The target is a DUF1330 domain-containing protein from Sphingomonadales.

Target sequence: MAHDQQRAEVDRNYDAFTRSLGGILAAHRDQFALMRSGGIVAYFDKPGDAYREGVSRYPDMIFSIQEVTDEPIDLGFWSHVAHD

Starting binder sequence: SNGQYIKLIVKVRPKKFPPSAVAKAVLEMVKYYLNDFDDLEDKIGFARSLLVVVKEIKEEIRKLYEEFGNEEAAKQVDKAFEETIKYLEEIIAQ

In silico complex, binder last:
Amino acid sequence: MAHDQQRAEVDRNYDAFTRSLGGILAAHRDQFALMRSGGIVAYFDKPGDAYREGVSRYPDMIFSIQEVTDEPIDLGFWSHVAHD
Amino acid sequence: SNGQYIKLIVKVRPKKFPPSAVAKAVLEMVKYYLNDFDDLEDKIGFARSLLVVVKEIKEEIRKLYEEFGNEEAAKQVDKAFEETIKYLEEIIAQ
Repeated sequence: MAHDQQRAEVDRNYDAFTRSLGGILAAHRDQFALMRSGGIVAYFDKPGDAYREGVSRYPDMIFSIQEVTDEPIDLGFWSHVAHD
Repeated sequence: SNGQYIKLIVKVRPKKFPPSAVAKAVLEMVKYYLNDFDDLEDKIGFARSLLVVVKEIKEEIRKLYEEFGNEEAAKQVDKAFEETIKYLEEIIAQ
């Protein structure tokens, strides 16, 4: 039950995130968005900081994090540059 | 705290890259995300989420190879992702 609620939250947040991406990319590229209830709550430079804030703000642990990028893992011609 | 906290999108060109290259790229991304965790319990929690995501990616990659008729590559997907999954499982087991 809690597992299903968390997955539903991630999916809802992802849908909202994709609709917002074009509007936030210029300002927040390569940051991490903490998301709750279909909305972006805050932006962080590091995923660990976003996760820590999510844990702090939401005792039910129902939240998600999305990297602000329009370049997901692409294993075509640029994959080896994406990791360091 | 068994849930998925992040959704990753992976674009794959199965005609160009073998399963091992795909899995290696996923491993490097997983390391990238986990490098910036200072707290061990936070790192473990996020690693559990990444493990769920990686297992889903693995199954999607297998289906892509099967769809393109590359049964040999499809058969190699489980082995190709062993290192990536082990990396996450070892972090979680701390």

Every structure and binding outcome here is a computer prediction, not a laboratory measurement.

## Variant 1: Met29Phe

Met29, in the binder's first helix, rests against the target's Ile73. With Met29Phe installed, the design is predicted to be an inferior binder. It no longer has a reliably modelled position on the target, so its contacts can't be read. A rigid ring may be hard to fit where flexible methionine sat.

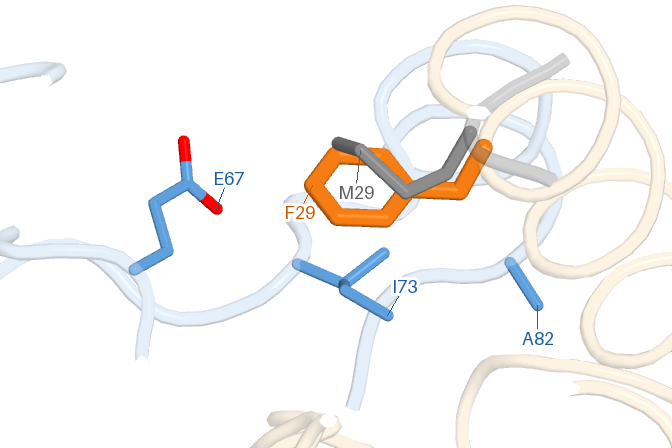
Met29Phe, with the old side chain in gray, the new one in orange, and target residues Glu67, Ile73 and Ala82 in blue. Here and below, any dashes link polar atoms that lie close in one sampled model; only those that persist from model to model count as bonds in the text.

## Variant 2: Tyr33Val

One turn along the helix, the binder's Tyr33 touches target Phe32 and Glu67 and hydrogen-bonds to the latter. Under Tyr33Val, the interface is expected to weaken. The binder's placement is again uncertain, but valine probably lacks the reach for these partners, and it has no hydroxyl to offer.

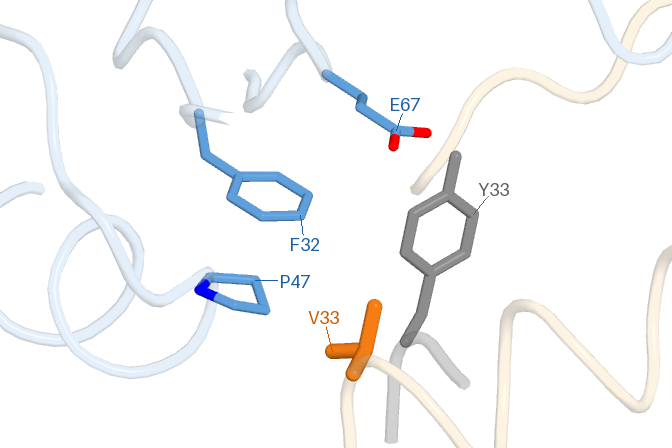
Tyr33Val, with target Phe32, Pro47 and Glu67.

## Variant 3: Met29Ala

This substitution trims the binder methionine beside target Ile73 to a methyl group. In terms of predicted binding, Met29Ala is neither a gain nor a loss, and the starting design remains the incumbent. Alanine still touches Ile73, suggesting that methionine's extra length adds little.

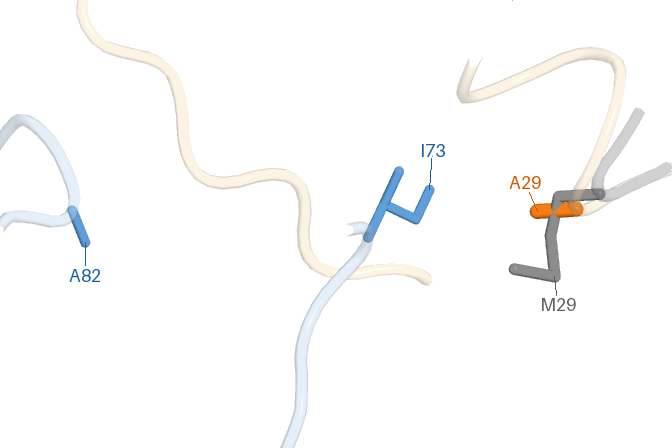
Met29Ala, with target Ile73 and Ala82.

## Variant 4: Phe37His

Phe37, in the loop after the binder's first helix, lies against target Pro47, Gly48 and Tyr51. Phe37His leaves the computed strength of the interaction about the same and is not kept. Histidine holds on to Gly48 and Tyr51, while binder Tyr33 takes over the Pro47 contact, one of several shifts that may compensate.

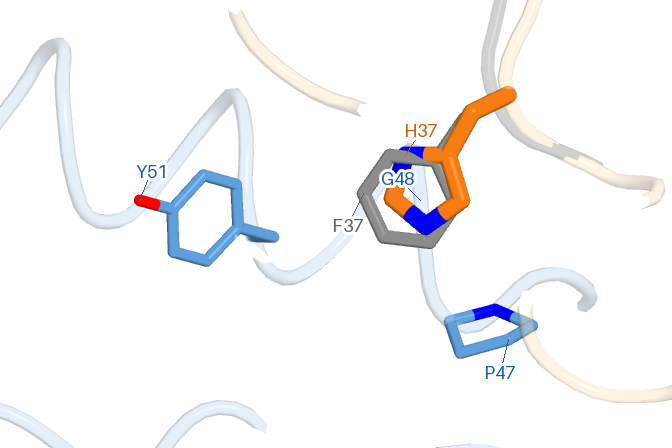
Phe37His, with target Pro47, Gly48 and Tyr51.

## Variant 5: Val12Ala

On the binder's strand, Val12 only grazes target Leu75. The Val12Ala variant is predicted to bind about as strongly as the incumbent, which stays. Alanine meets target Phe77, and there was probably little packing to lose.

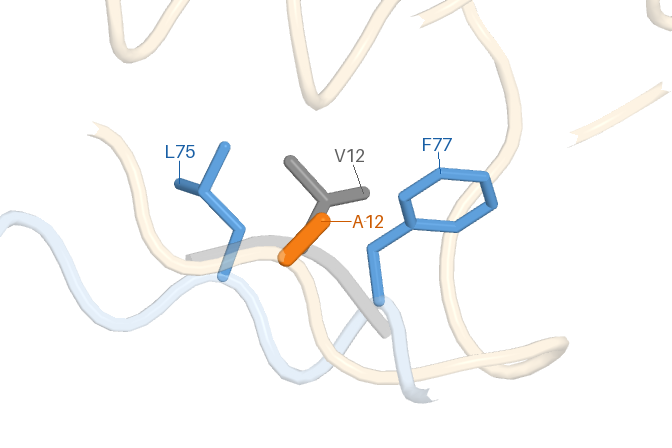
Val12Ala, with target Leu75 and Phe77.

## Variant 6: Lys11Phe

Next door, binder Lys11 lies against target Pro72 and Asp74, and its backbone hydrogen-bonds to those of Ile73 and Leu75. With Lys11Phe installed, the design is modelled as an equivalent binder and is not adopted. The binder shifts, with phenylalanine against target Pro72 and Ile73 and those backbone bonds gone. Nonpolar packing may offset the lost pairing.

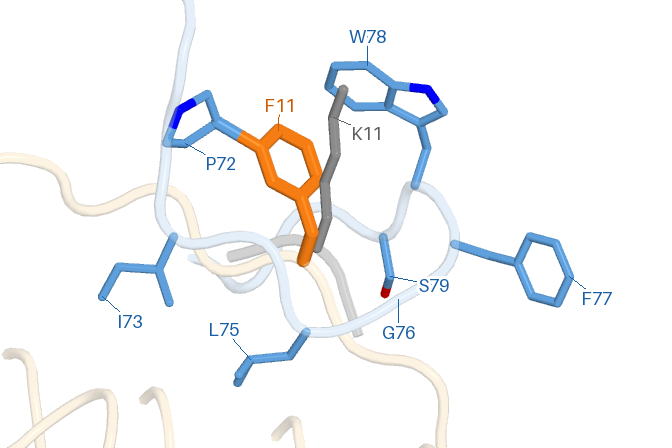
Lys11Phe, with target residues including Pro72, Ile73 and Leu75.

## Variant 7: Met29Lys

Here the binder methionine touching target Ile73 becomes a similarly flexible but positively charged residue. Under Met29Lys, the predicted interface becomes stronger, making this the new incumbent. Lysine keeps the Ile73 contact and adds a salt bridge to target Glu67. It likely suits this mixed surface because its hydrocarbon stem can pack while its tip pairs with the acid.

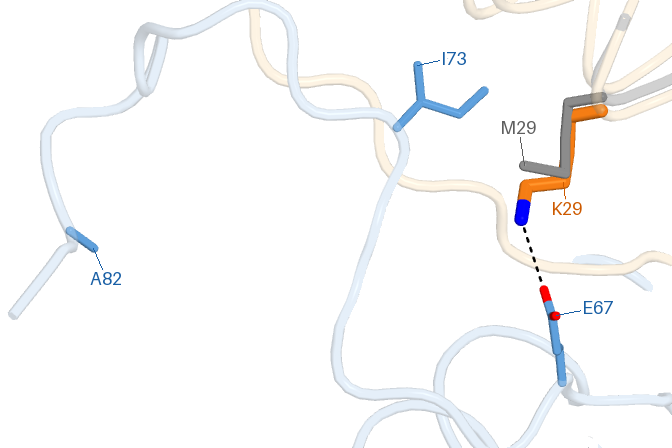
Met29Lys, with target Glu67, Ile73 and Ala82.

## Variant 8: Tyr5Leu

In the incumbent, Tyr5 of the binder's N-terminal loop contacts only target Gln6. For predicted binding, Tyr5Leu is an improvement, and it is carried forward. Leucine settles against target Tyr51 and Phe63 and pairs its backbone with Ile65, while binder Asn2 gains a hydrogen bond to that Tyr51. Tyrosine had similar contacts in the starting design, so the smaller leucine may simply occupy this site more readily.

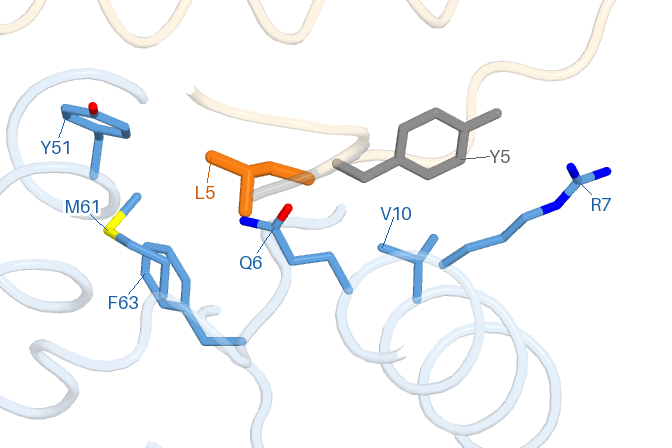
Tyr5Leu, with target residues including Gln6, Tyr51 and Phe63.

## Variant 9: Phe17Tyr

Phe17, in a binder loop, leans on target Leu75. Phe17Tyr is expected to leave the interaction undisturbed and is set aside. The ring keeps the same contact, and the added hydroxyl apparently finds no partner on the target.

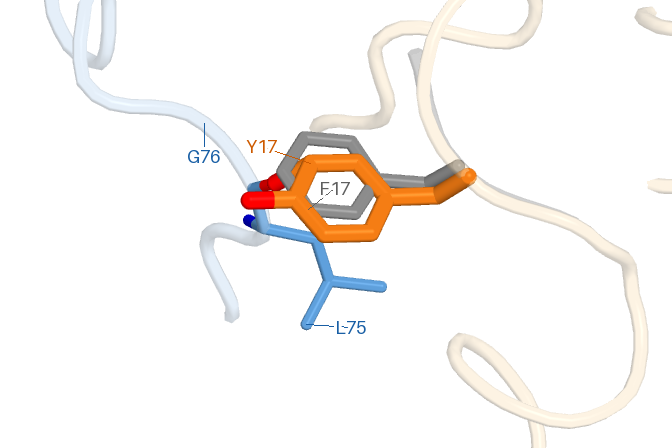
Phe17Tyr, with target Leu75 and Gly76.

## Variant 10: Gln4Val

Near the binder's N-terminus, Gln4 touches Val10 on a target helix. The Gln4Val variant is computed to bind about as well as the incumbent, so glutamine stays. Valine contacts both Arg7 and Val10 of the target, suggesting that either side chain can supply the packing needed here.

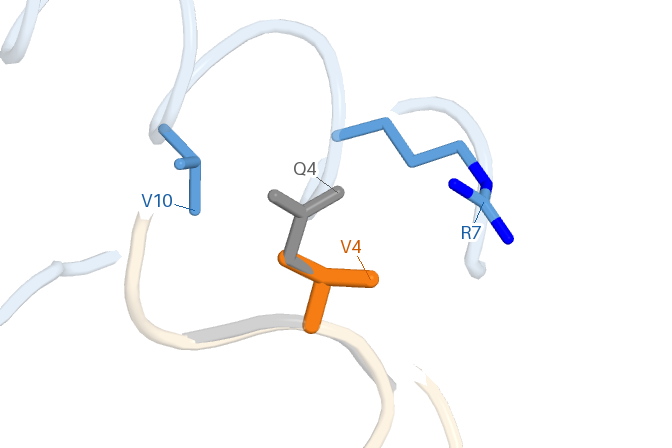
Gln4Val, with target Arg7 and Val10.

## Variant 11: Ile9Pro

Just before the binder's strand, Ile9 touches target Tyr14 and shares a backbone hydrogen bond with Ile73. With Ile9Pro installed, the design is predicted to be a superior binder and becomes the incumbent. Proline keeps that bond, which its carbonyl can accept, and trades Tyr14 for target Pro72. Its ring may hold the backbone in a shape ready for pairing.

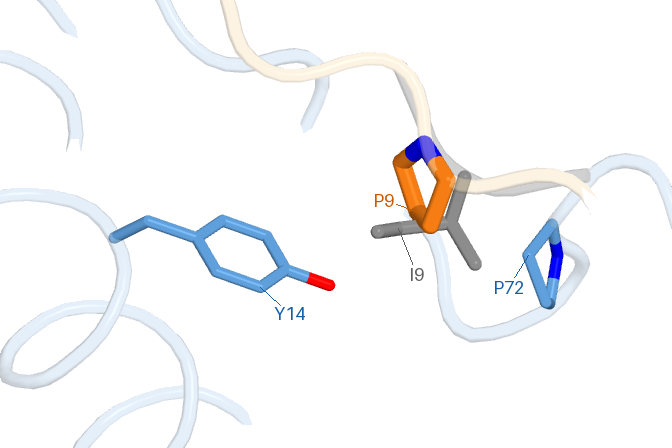
Ile9Pro, with target Tyr14 and Pro72.

## Variant 12: Asp42Gly

Asp42, in the binder's second helix, contacts target Tyr51 and forms a salt bridge with Arg52. Under Asp42Gly, the modelled interface becomes weaker. Glycine hardly reaches Tyr51, although binder Asp38 picks up the bridge. Lost packing and a more flexible helix are plausible causes.

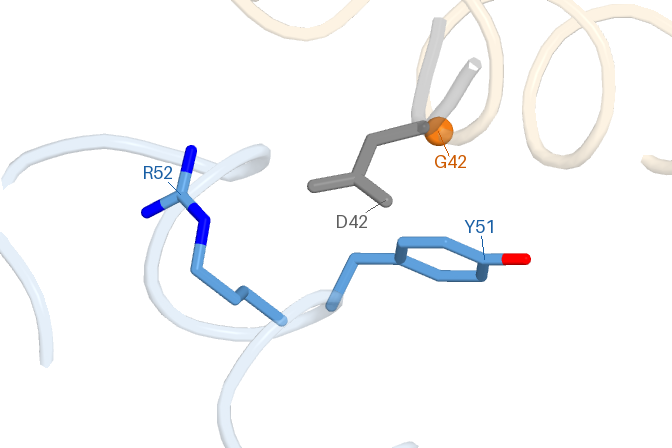
Asp42Gly, with target Tyr51 and Arg52.

## Variant 13: Pro9Thr

The binder's Pro9 sits against target Pro72 and pairs its backbone with Ile73. In terms of predicted binding, Pro9Thr is a step backward. Threonine keeps both contacts and even hydrogen-bonds to target Tyr14, though binder Lys7 loses touch with target Val10. The local contacts don't explain the drop, which fits the idea that proline's rigidity matters.

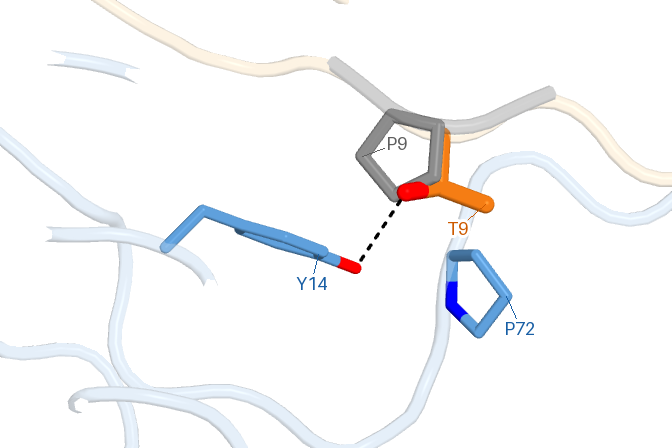
Pro9Thr, with target Tyr14 and Pro72.

## Variant 14: Lys7Tyr

Lys7, in the binder's N-terminal loop, lies along target Val10 and Tyr14, forms a salt bridge with Asp11 and makes a backbone hydrogen bond with Gln66. Lys7Tyr is predicted to undermine the interaction. Tyrosine preserves all of these except the salt bridge, making the missing charge the likely cause.

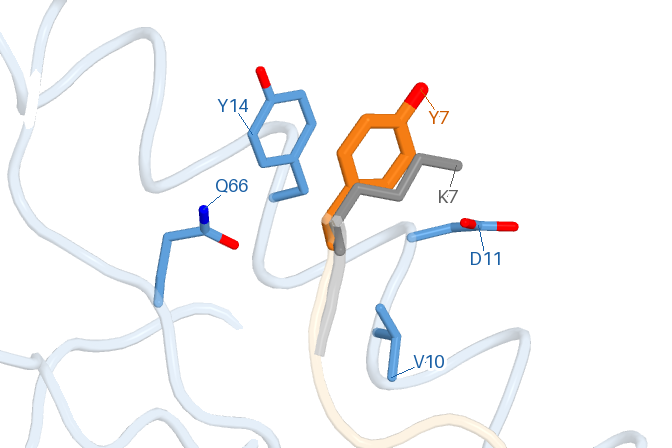
Lys7Tyr, with target Val10, Asp11, Tyr14 and Gln66.

## Variant 15: Phe46Gly

From the binder's second helix, Phe46 presses on target Tyr51. The Phe46Gly variant is expected to bind far less strongly than the incumbent. Glycine scarcely touches that tyrosine, which also loses its hydrogen bond with binder Asn2. Removing the ring probably leaves a cavity, and glycine may loosen the helix too.

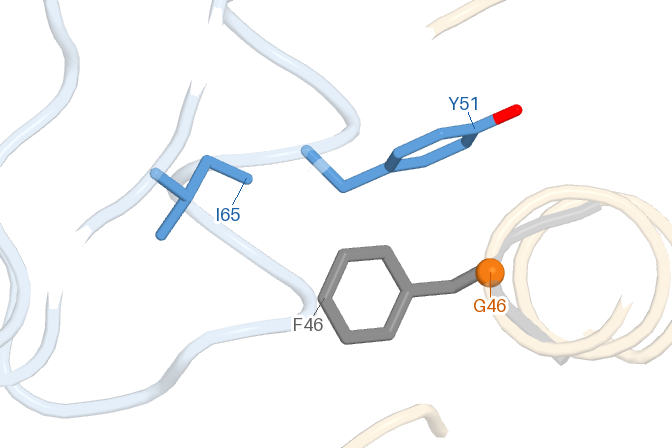
Phe46Gly, with target Tyr51 and Ile65.

## Variant 16: Lys29Arg

The binder's Lys29 bridges to target Glu67 and rests on Ile73. With Lys29Arg installed, the design is computed to be an inferior binder. Arginine makes both interactions, so contacts alone don't account for this. Its broad, flat tip may fit less comfortably than lysine's compact amine.

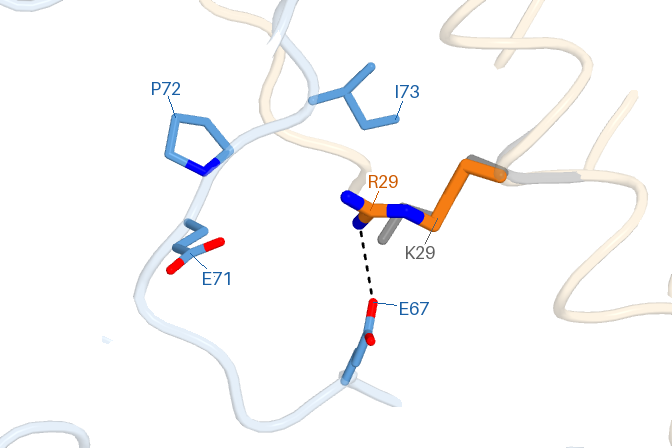
Lys29Arg, with target Glu67, Glu71, Pro72 and Ile73.

## Variant 17: Arg13Asp

Just past the binder's strand, Arg13 only brushes target Leu75, Gly76 and Trp78. Under Arg13Asp, the interface is predicted to strengthen, and the substitution is kept. Aspartate itself merely skims Leu75, but contacts appear elsewhere: binder Pro9, Val26 and Asp36 meet target Tyr14, Ile73 and Lys46, respectively. The benefit may therefore be indirect, through a small change in how the binder sits.

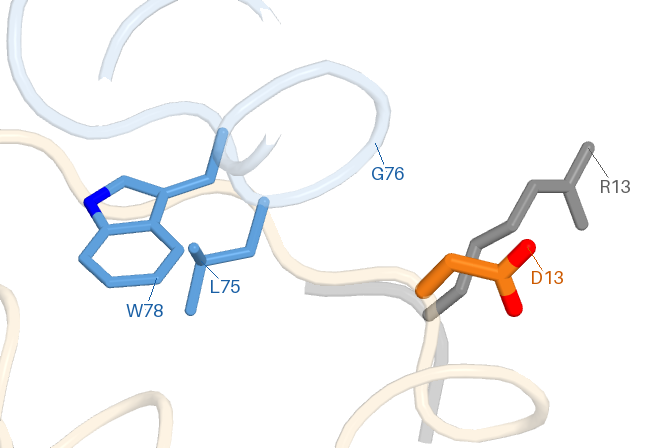
Arg13Asp, with target Leu75, Gly76 and Trp78.

## Variant 18: Asp36Val

At the end of the binder's first helix, Asp36 touches target Lys46 and Pro47. For predicted binding, Asp36Val is neither a gain nor a loss, and the incumbent stands. Valine retains only Pro47, while binder Asp38 forms a salt bridge with target Lys46, perhaps making up the difference.

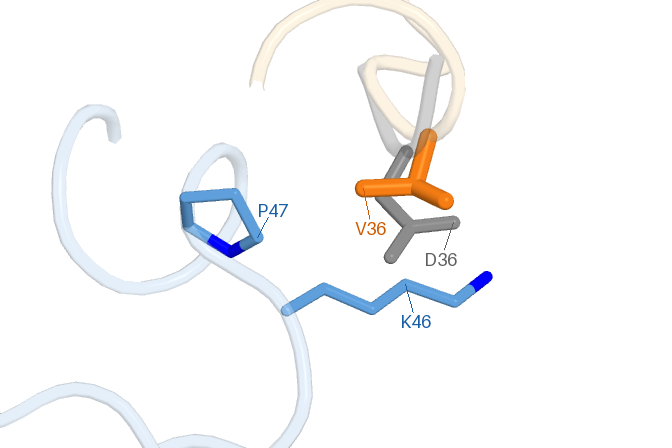
Asp36Val, with target Lys46 and Pro47.

## What this target wants

The best design carries Tyr5Leu, Ile9Pro, Arg13Asp and Met29Lys. Its interface is modelled with confidence, and it is predicted to bind far better than the starting design.

Final binder sequence: SNGQLIKLPVKVDPKKFPPSAVAKAVLEKVKYYLNDFDDLEDKIGFARSLLVVVKEIKEEIRKLYEEFGNEEAAKQVDKAFEETIKYLEEIIAQ

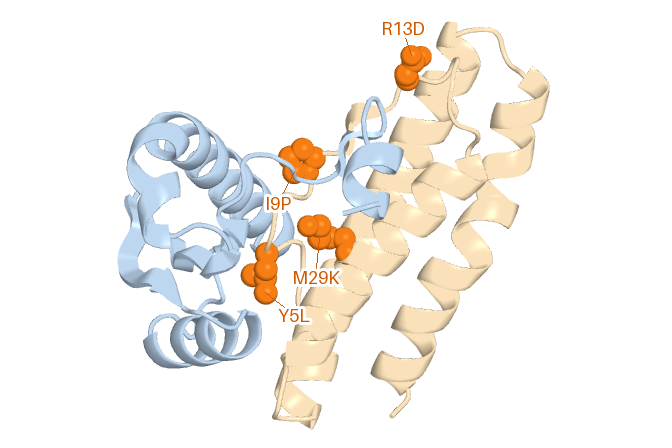
The final complex, with the target in pale blue, the binder in pale orange, and side chains that differ from the start as orange spheres.

The predictions favor an extended binder segment that pairs with the target's backbone, from position 5 to target Ile65 and from position 11 to target Ile73 and Leu75. Along it, they prefer leucine over tyrosine at 5, a lysine at 7 that reaches target Asp11, and proline over isoleucine or threonine at 9. Just beyond, aspartate is preferred to arginine at 13, for less clear reasons.

They also favor enclosing target Tyr51 with binder Leu5, Phe37, Asp42 and especially the large nonpolar Phe46. Target Glu67 is best served by the binder's tyrosine at 33 and a slender, positively charged lysine at 29.

Binder positions 4, 11, 12, 17, 36 and 37 each tolerate the one substitution tried, without predicted gain. The changes to avoid, by these predictions, are glycine at 42 or 46, phenylalanine or arginine at 29, a short nonpolar side chain like valine at 33, and giving up the charge at 7.